Client: My target is a VbhA antitoxin domain-containing protein from the Rhizobium/Agrobacterium group: MSTDPETRRSIAQRALDRSITRGIPLKDDEAFMALLEQWIAGEIPMRVMRERYFSAVAQRIRDIADR

The starting nanobody is: EVQLVESGGGLVQPGGSLRLSCAASGRTISNDILAWYRQAPGKGRELVAGINDDGITLYADSVKGRFTISRDNAKNTLYLQMNSLRPEDTAVYYCVAMDFEVDYSSPDYSPFDYYWGQGTLVTVSS

This is the structural model for those sequences.
Amino acid sequence: MSTDPETRRSIAQRALDRSITRGIPLKDDEAFMALLEQWIAGEIPMRVMRERYFSAVAQRIRDIADR
Amino acid sequence: EVQLVESGGGLVQPGGSLRLSCAASGRTISNDILAWYRQAPGKGRELVAGINDDGITLYADSVKGRFTISRDNAKNTLYLQMNSLRPEDTAVYYCVAMDFEVDYSSPDYSPFDYYWGQGTLVTVSS
């Protein structure tokens, strides 16, 4: 919340790098990345990012099921 | 060191049931978003089911009505009950814990982290 965007981007980059080595490359998840950029910019807090990510995953699953 | 250890996989006939468990150690996962992913031979990983820290669940359409995700925070464990299994459910199943809890007062902490199990093989074949 008091963390500037440059610091947030550095933190986010380290986490993204870890996700690659752990075999789940979050950088390829468009919904996650869009929310992460909003968090980096200070537009949303992490709590909102978490809520919206879970909702985006639910919508993605619903969209796949839509015929 | 944080470890997620899946168990409960095996060989089962179509129409059968299995219950997968994912036991966590090294951290408490009660505040995490938890999920099961699977990877069939020659395919990418796909999300099967998720559960957030409030107990709200979501499911891939291919498993709705057959699979149930649940968590037991007292045992630090995630579960997947799989019923009415089909050959297309054959895959390695992975437990994932995603930590979106961030200490906003410390920029040195990751705003998110996640942990991945080694997987448990489920084979559905007659």

How does it sit?

Consultant: It has no reliable predicted placement. All structures and binding outcomes here are computed, with nothing measured in an assay. Numbering is sequential along each chain. Mutations are always in the binder, and each variant is compared with the parent, the best design so far.

Client: How would you characterise I56N in CDR2 with M98R and E101D in CDR3, whose original contacts are unknown?

Consultant: Greatly improved predicted binding, making this the parent. R98 hydrogen-bonds to and rests against target Y53, while N56 grazes target F54 and D101 target M46. These contacts may settle the pose, but no mutation can be credited alone.

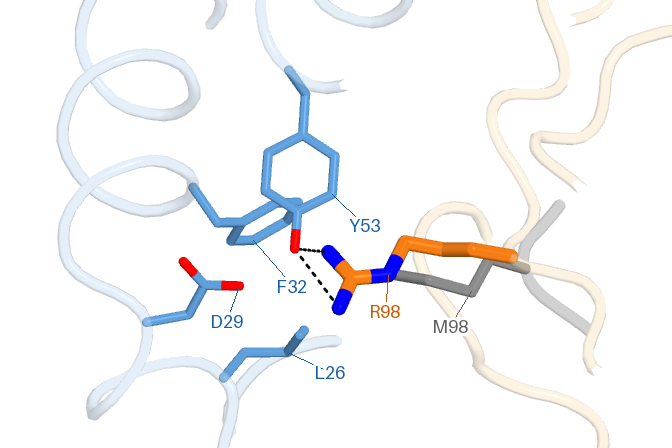
M98R near target L26, D29, F32 and Y53, with the old side chain gray, the new orange and target residues blue. Throughout, dashed lines are the polar contacts of just the one model drawn; some don't hold up in repeat predictions, and the text doesn't count them.

Client: N52 lies against target F54. Y104 touches target M1, T3 and W39, hydrogen-bonding to R8 and W39. Does N52G with Y104R bind more tightly?

Consultant: No, far less tightly in the prediction, with no dependable pose. Glycine may sacrifice packing, and arginine may repel target R8.

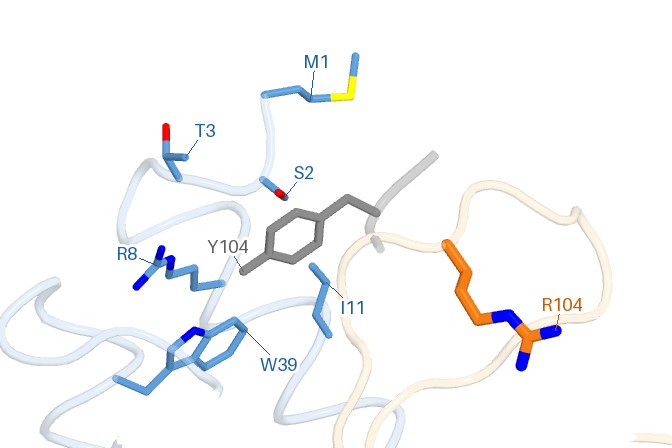
Y104R near target T3, R8, I11 and W39.

Client: N31 in CDR1 makes a backbone hydrogen bond with target R50, and I51 brushes target F54. Is N31Q with I51W a help or a hindrance?

Consultant: A large predicted hindrance, leaving the placement uncertain. Tryptophan may crowd the nanobody's fold, though the contacts don't establish a cause.

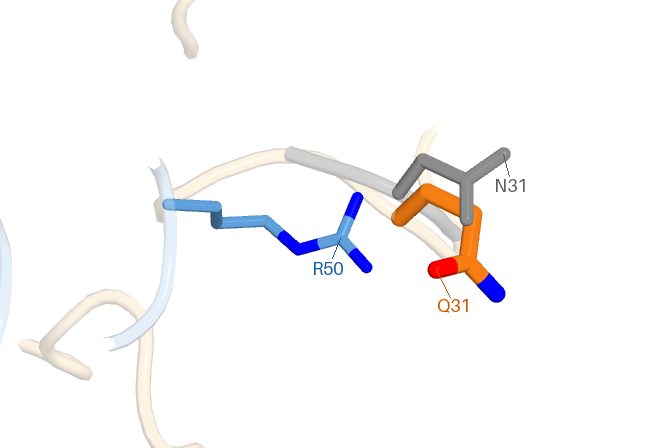
N31Q overlaid on the parent's pose, beside target R50.

Client: R98 engages target Y53, and S110 makes a backbone hydrogen bond with target R18. What is the expected effect of R98M with S110T?

Consultant: It is expected to diminish binding sharply. M98 finds no lasting partner, and T110 meets target A15. Binder F112 and Y114 gain contacts, but N31's bond and D53's packing with target R50 go, as does L58's contact with target I61. The interface seems to shift, and either mutation could be responsible.

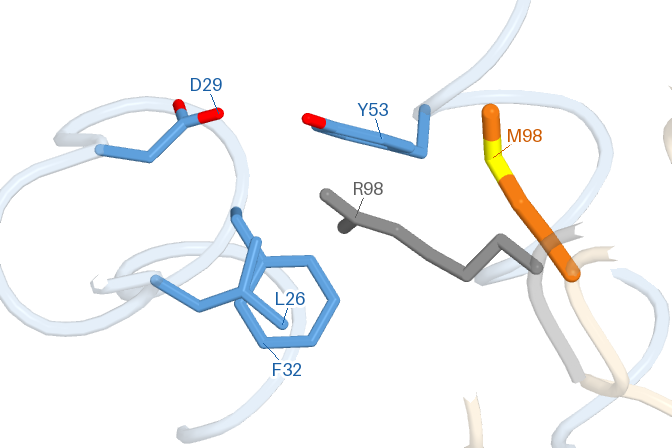
R98M near target L26, F32 and Y53.

Client: L58 sits against target F54, V57, A58 and I61. V102 touches target M46, which D101 only skims. Should I expect L58K, D101R and V102L to boost binding?

Consultant: No, expect a steep decline, with no clear pose. One plausible cost is lysine's charge on a nonpolar helix face.

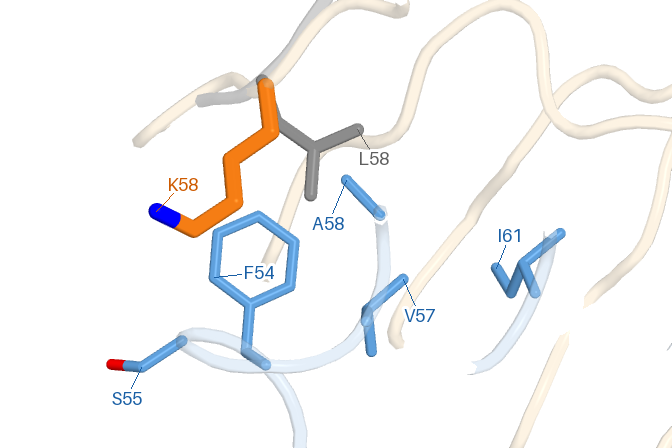
L58K beside target F54, V57, A58 and I61.

Client: Binder N31 bonds to target R50, and Y109 leans on target I11. Does N31Y with Y109D gain or lose affinity?

Consultant: It loses predicted affinity. Y31 rests on target R50 without the hydrogen bond, and D109 holds no stable contact. Losing that bond or uncovering hydrophobic target I11 could explain it.

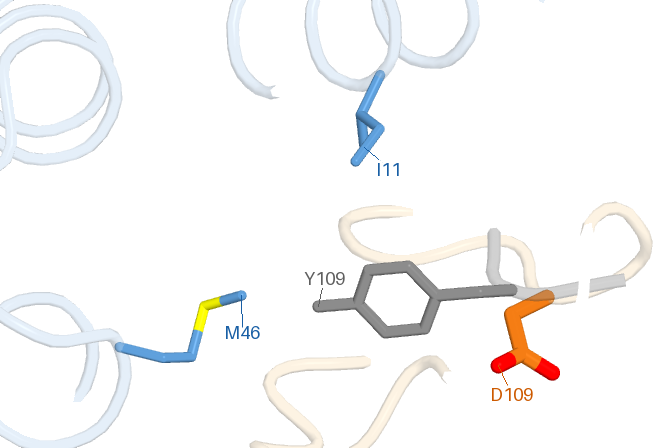
Y109D near target I11 and M46.

Client: F112 nestles among target A15, F32, L36, W39, M46 and M49, while R98 bonds to target Y53. How would you describe R98Y with F112L?

Consultant: Severely impaired predicted binding, without a trustworthy pose. Leucine may underfill that hydrophobic pocket, though tyrosine at 98 could also fit poorly.

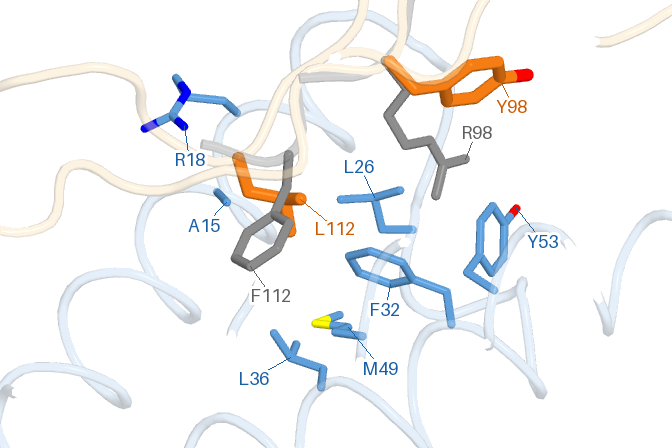
F112L and R98Y overlaid on the parent's pose, near target A15, F32, L36 and Y53.

Client: P111 touches target I11 and M46 and makes a backbone hydrogen bond with R18. Does P111L, with F112I in the neighbouring pocket, tighten binding?

Consultant: No, modelled binding is far weaker and the pose unresolved. Proline may brace the loop, and branched isoleucine may substitute poorly for a flat ring.

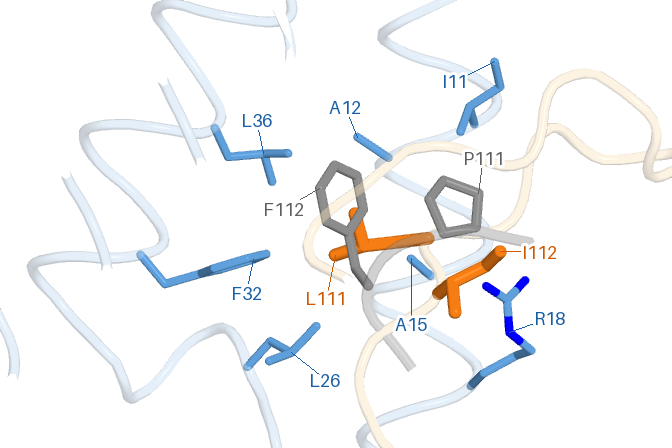
F112I and P111L overlaid on the parent's pose, near target I11, A15, R18 and F32.

Client: What is your verdict on N52F, where asparagine meets target F54, together with F112T in the pocket?

Consultant: A major hindrance, as predicted, with no convincing placement. Threonine is probably too small and polar for the pocket, and phenylalanine may crowd position 52.

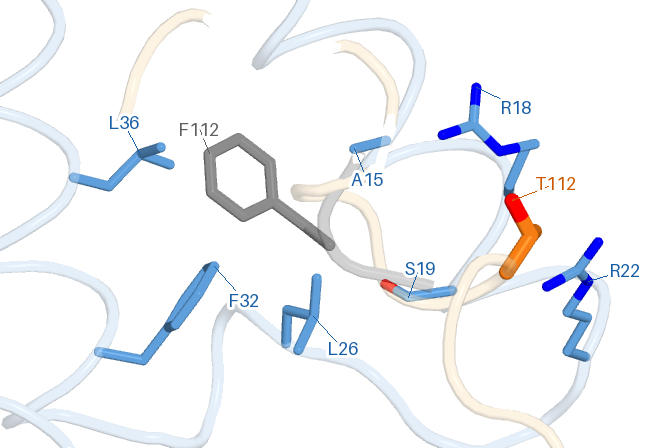
F112T overlaid on the parent's pose, near target A15, L26, F32 and L36.

Client: Binder D53 lies against target R50 and forms a salt bridge with it, while R98 bonds to target Y53. What effect should D53S with R98Y have?

Consultant: It is expected to diminish binding greatly, and no firm pose emerges. Serine cannot keep the charge pair, but R98Y appears in another poor variant, so the cause stays ambiguous.

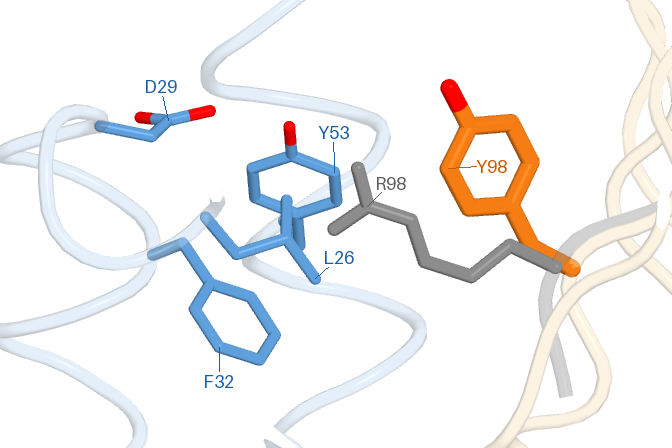
R98Y near target L26, D29, F32 and Y53.

Client: I33 touches target R50 and F54. F100 contacts target F32, M46, M49, R50 and Y53, with a backbone hydrogen bond to R50. Is a boost likely from I33W with F100D?

Consultant: No, expect a large drop and an undefined pose. Aspartate would put charge in a mostly greasy site, and tryptophan may be too bulky at 33.

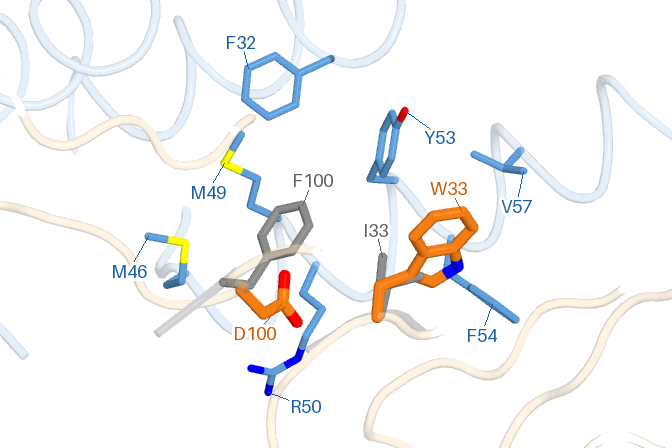
F100D and I33W overlaid on the parent's pose, near target M46, M49, R50, Y53 and F54.

Client: V102 rests on target M46, which also lines F112's pocket. Does affinity rise or fall with V102T and F112S?

Consultant: Computed affinity falls heavily, and the placement becomes unreliable. Both mutations bring hydroxyls to nonpolar contacts, and serine probably leaves the pocket largely empty.

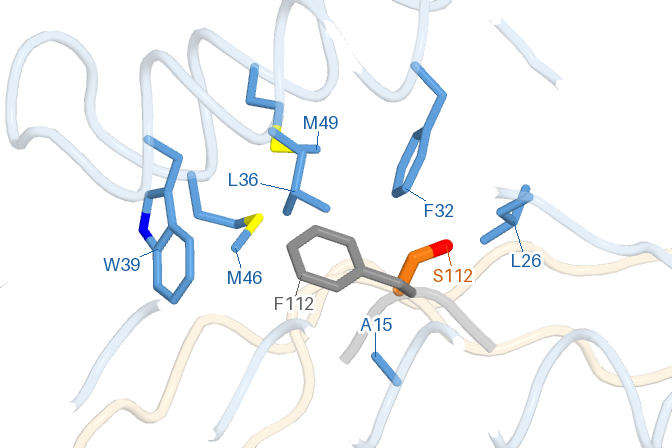
F112S among target A15, F32, L36, W39, M46 and M49.

Client: N31 and S110 make backbone hydrogen bonds with target R50 and R18 respectively, and L58 covers the target helix around V57. How do N31E, L58M and S110Q fare?

Consultant: Predicted binding is essentially unchanged, so the parent stays. Both bonds survive, and M58 covers leucine's patch. E31 adds a salt bridge to target R50, and Q110 lies along target R18. Binder R98 moves its packing from target Y53 to F32, and F100 loses its backbone bond, so gains and losses may cancel.

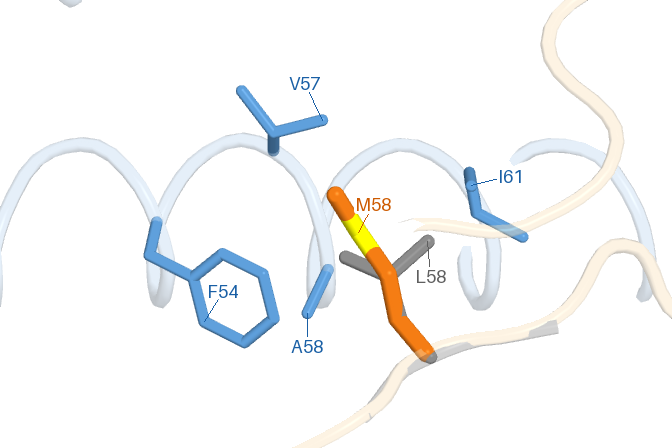
L58M beside target F54, V57, A58 and I61.

Client: R98 bonds to target Y53, and Y114 leans on target I24. Does R98M with Y114Q bind more tightly?

Consultant: Yes, more tightly by prediction, and it becomes the parent. M98 settles against target L26 and F32, while Q114 skims target S19, R22, G23, I24 and L26. Contacts shift elsewhere, with binder Y109 reaching target W39 and L58 leaving target I61. Methionine suits nonpolar neighbours, but it fares badly alongside S110T, so its value probably depends on the surrounding loop.

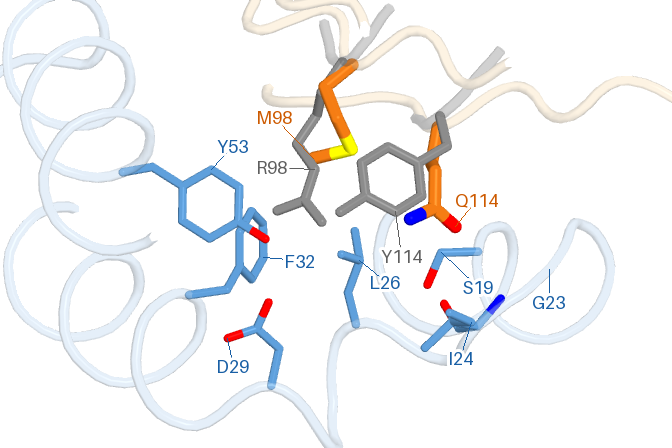
R98M and Y114Q near target S19, I24, L26, F32 and Y53.

Client: In this parent, Y104 touches and hydrogen-bonds to target W39 and M46, the latter through its backbone. P111 meets target I11, A15 and W39, and F112 meets target A15, L16, L26, F32 and L36. Do Y104N, P111S and F112E help or hinder?

Consultant: They are predicted to hinder greatly, leaving no credible pose. Three rings give way to polar groups, and burying glutamate is probably especially costly.

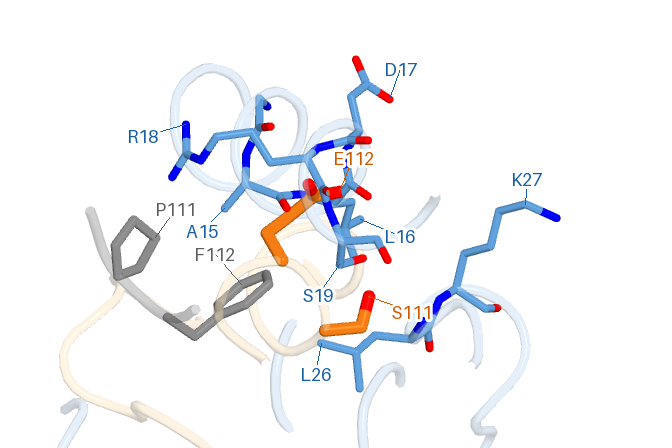
F112E and P111S overlaid on the parent's pose, near target A15, L16, R18 and L26.

Client: D99 has no persistent target partner, and Y104 has those bonds to target W39 and M46. What do you expect of D99S with Y104F?

Consultant: Enhanced binding is expected, and both are carried forward. S99 still lacks a partner, while F104 lies against target T3 and I11. Binder M98 gains target Y53 and F112 regains target W39, though some other contacts lapse. The tyrosine hydroxyl appears dispensable, but the gain could equally come from removing the charge at 99.

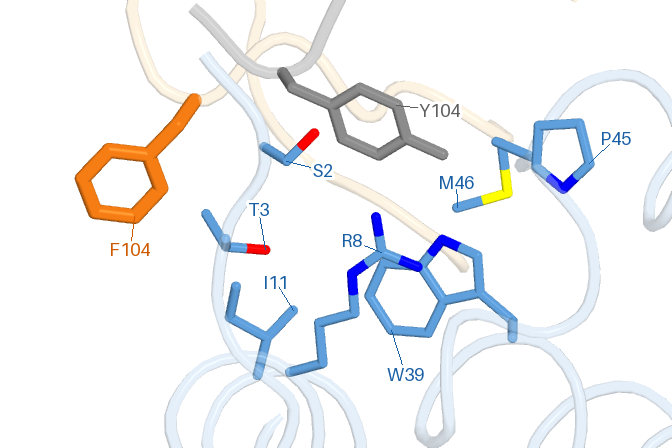
Y104F near target T3, I11, W39 and M46.

Client: Which design is best overall?

Consultant: That last variant: EVQLVESGGGLVQPGGSLRLSCAASGRTISNDILAWYRQAPGKGRELVAGINDDGNTLYADSVKGRFTISRDNAKNTLYLQMNSLRPEDTAVYYCVAMSFDVDFSSPDYSPFDQYWGQGTLVTVSS

It carries I56N, D99S, E101D, Y104F and Y114Q, with position 98 back to methionine. Predicted binding is far better than at the start, and the modelled interface is moderately confident.

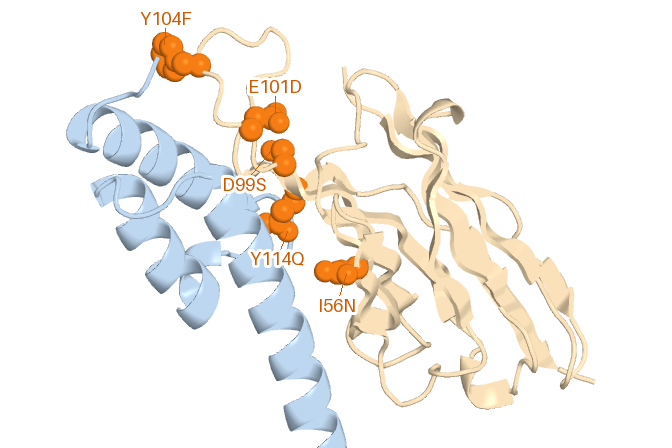
The final complex, with the target pale blue, the binder pale orange and side chains that differ from the start as orange spheres.

Client: So what does this target want from a binder?

Consultant: The predictions favor a hydrophobic CDR3 against its helices: phenylalanine at 112 among target F32, L36 and W39, another at 100 against target M46, M49 and Y53, and rings at 104, 109 and 111 around target I11. Methionine at 98 works alongside Q114, which finally hydrogen-bonds to the backbone of target I24. Binder I33, N52 and L58 cover target F54, with methionine apparently tolerated at 58. Acidic side chains meet the arginines, binder D53 pairing with target R50 and D113 with target R18 and R22.

The predictions disfavor variants that shrink F112, put charge at 58, 100 or 112, or add bulky rings at 33, 51, 52 or 98. Because the mutations come in groups, each single-position preference remains an inference.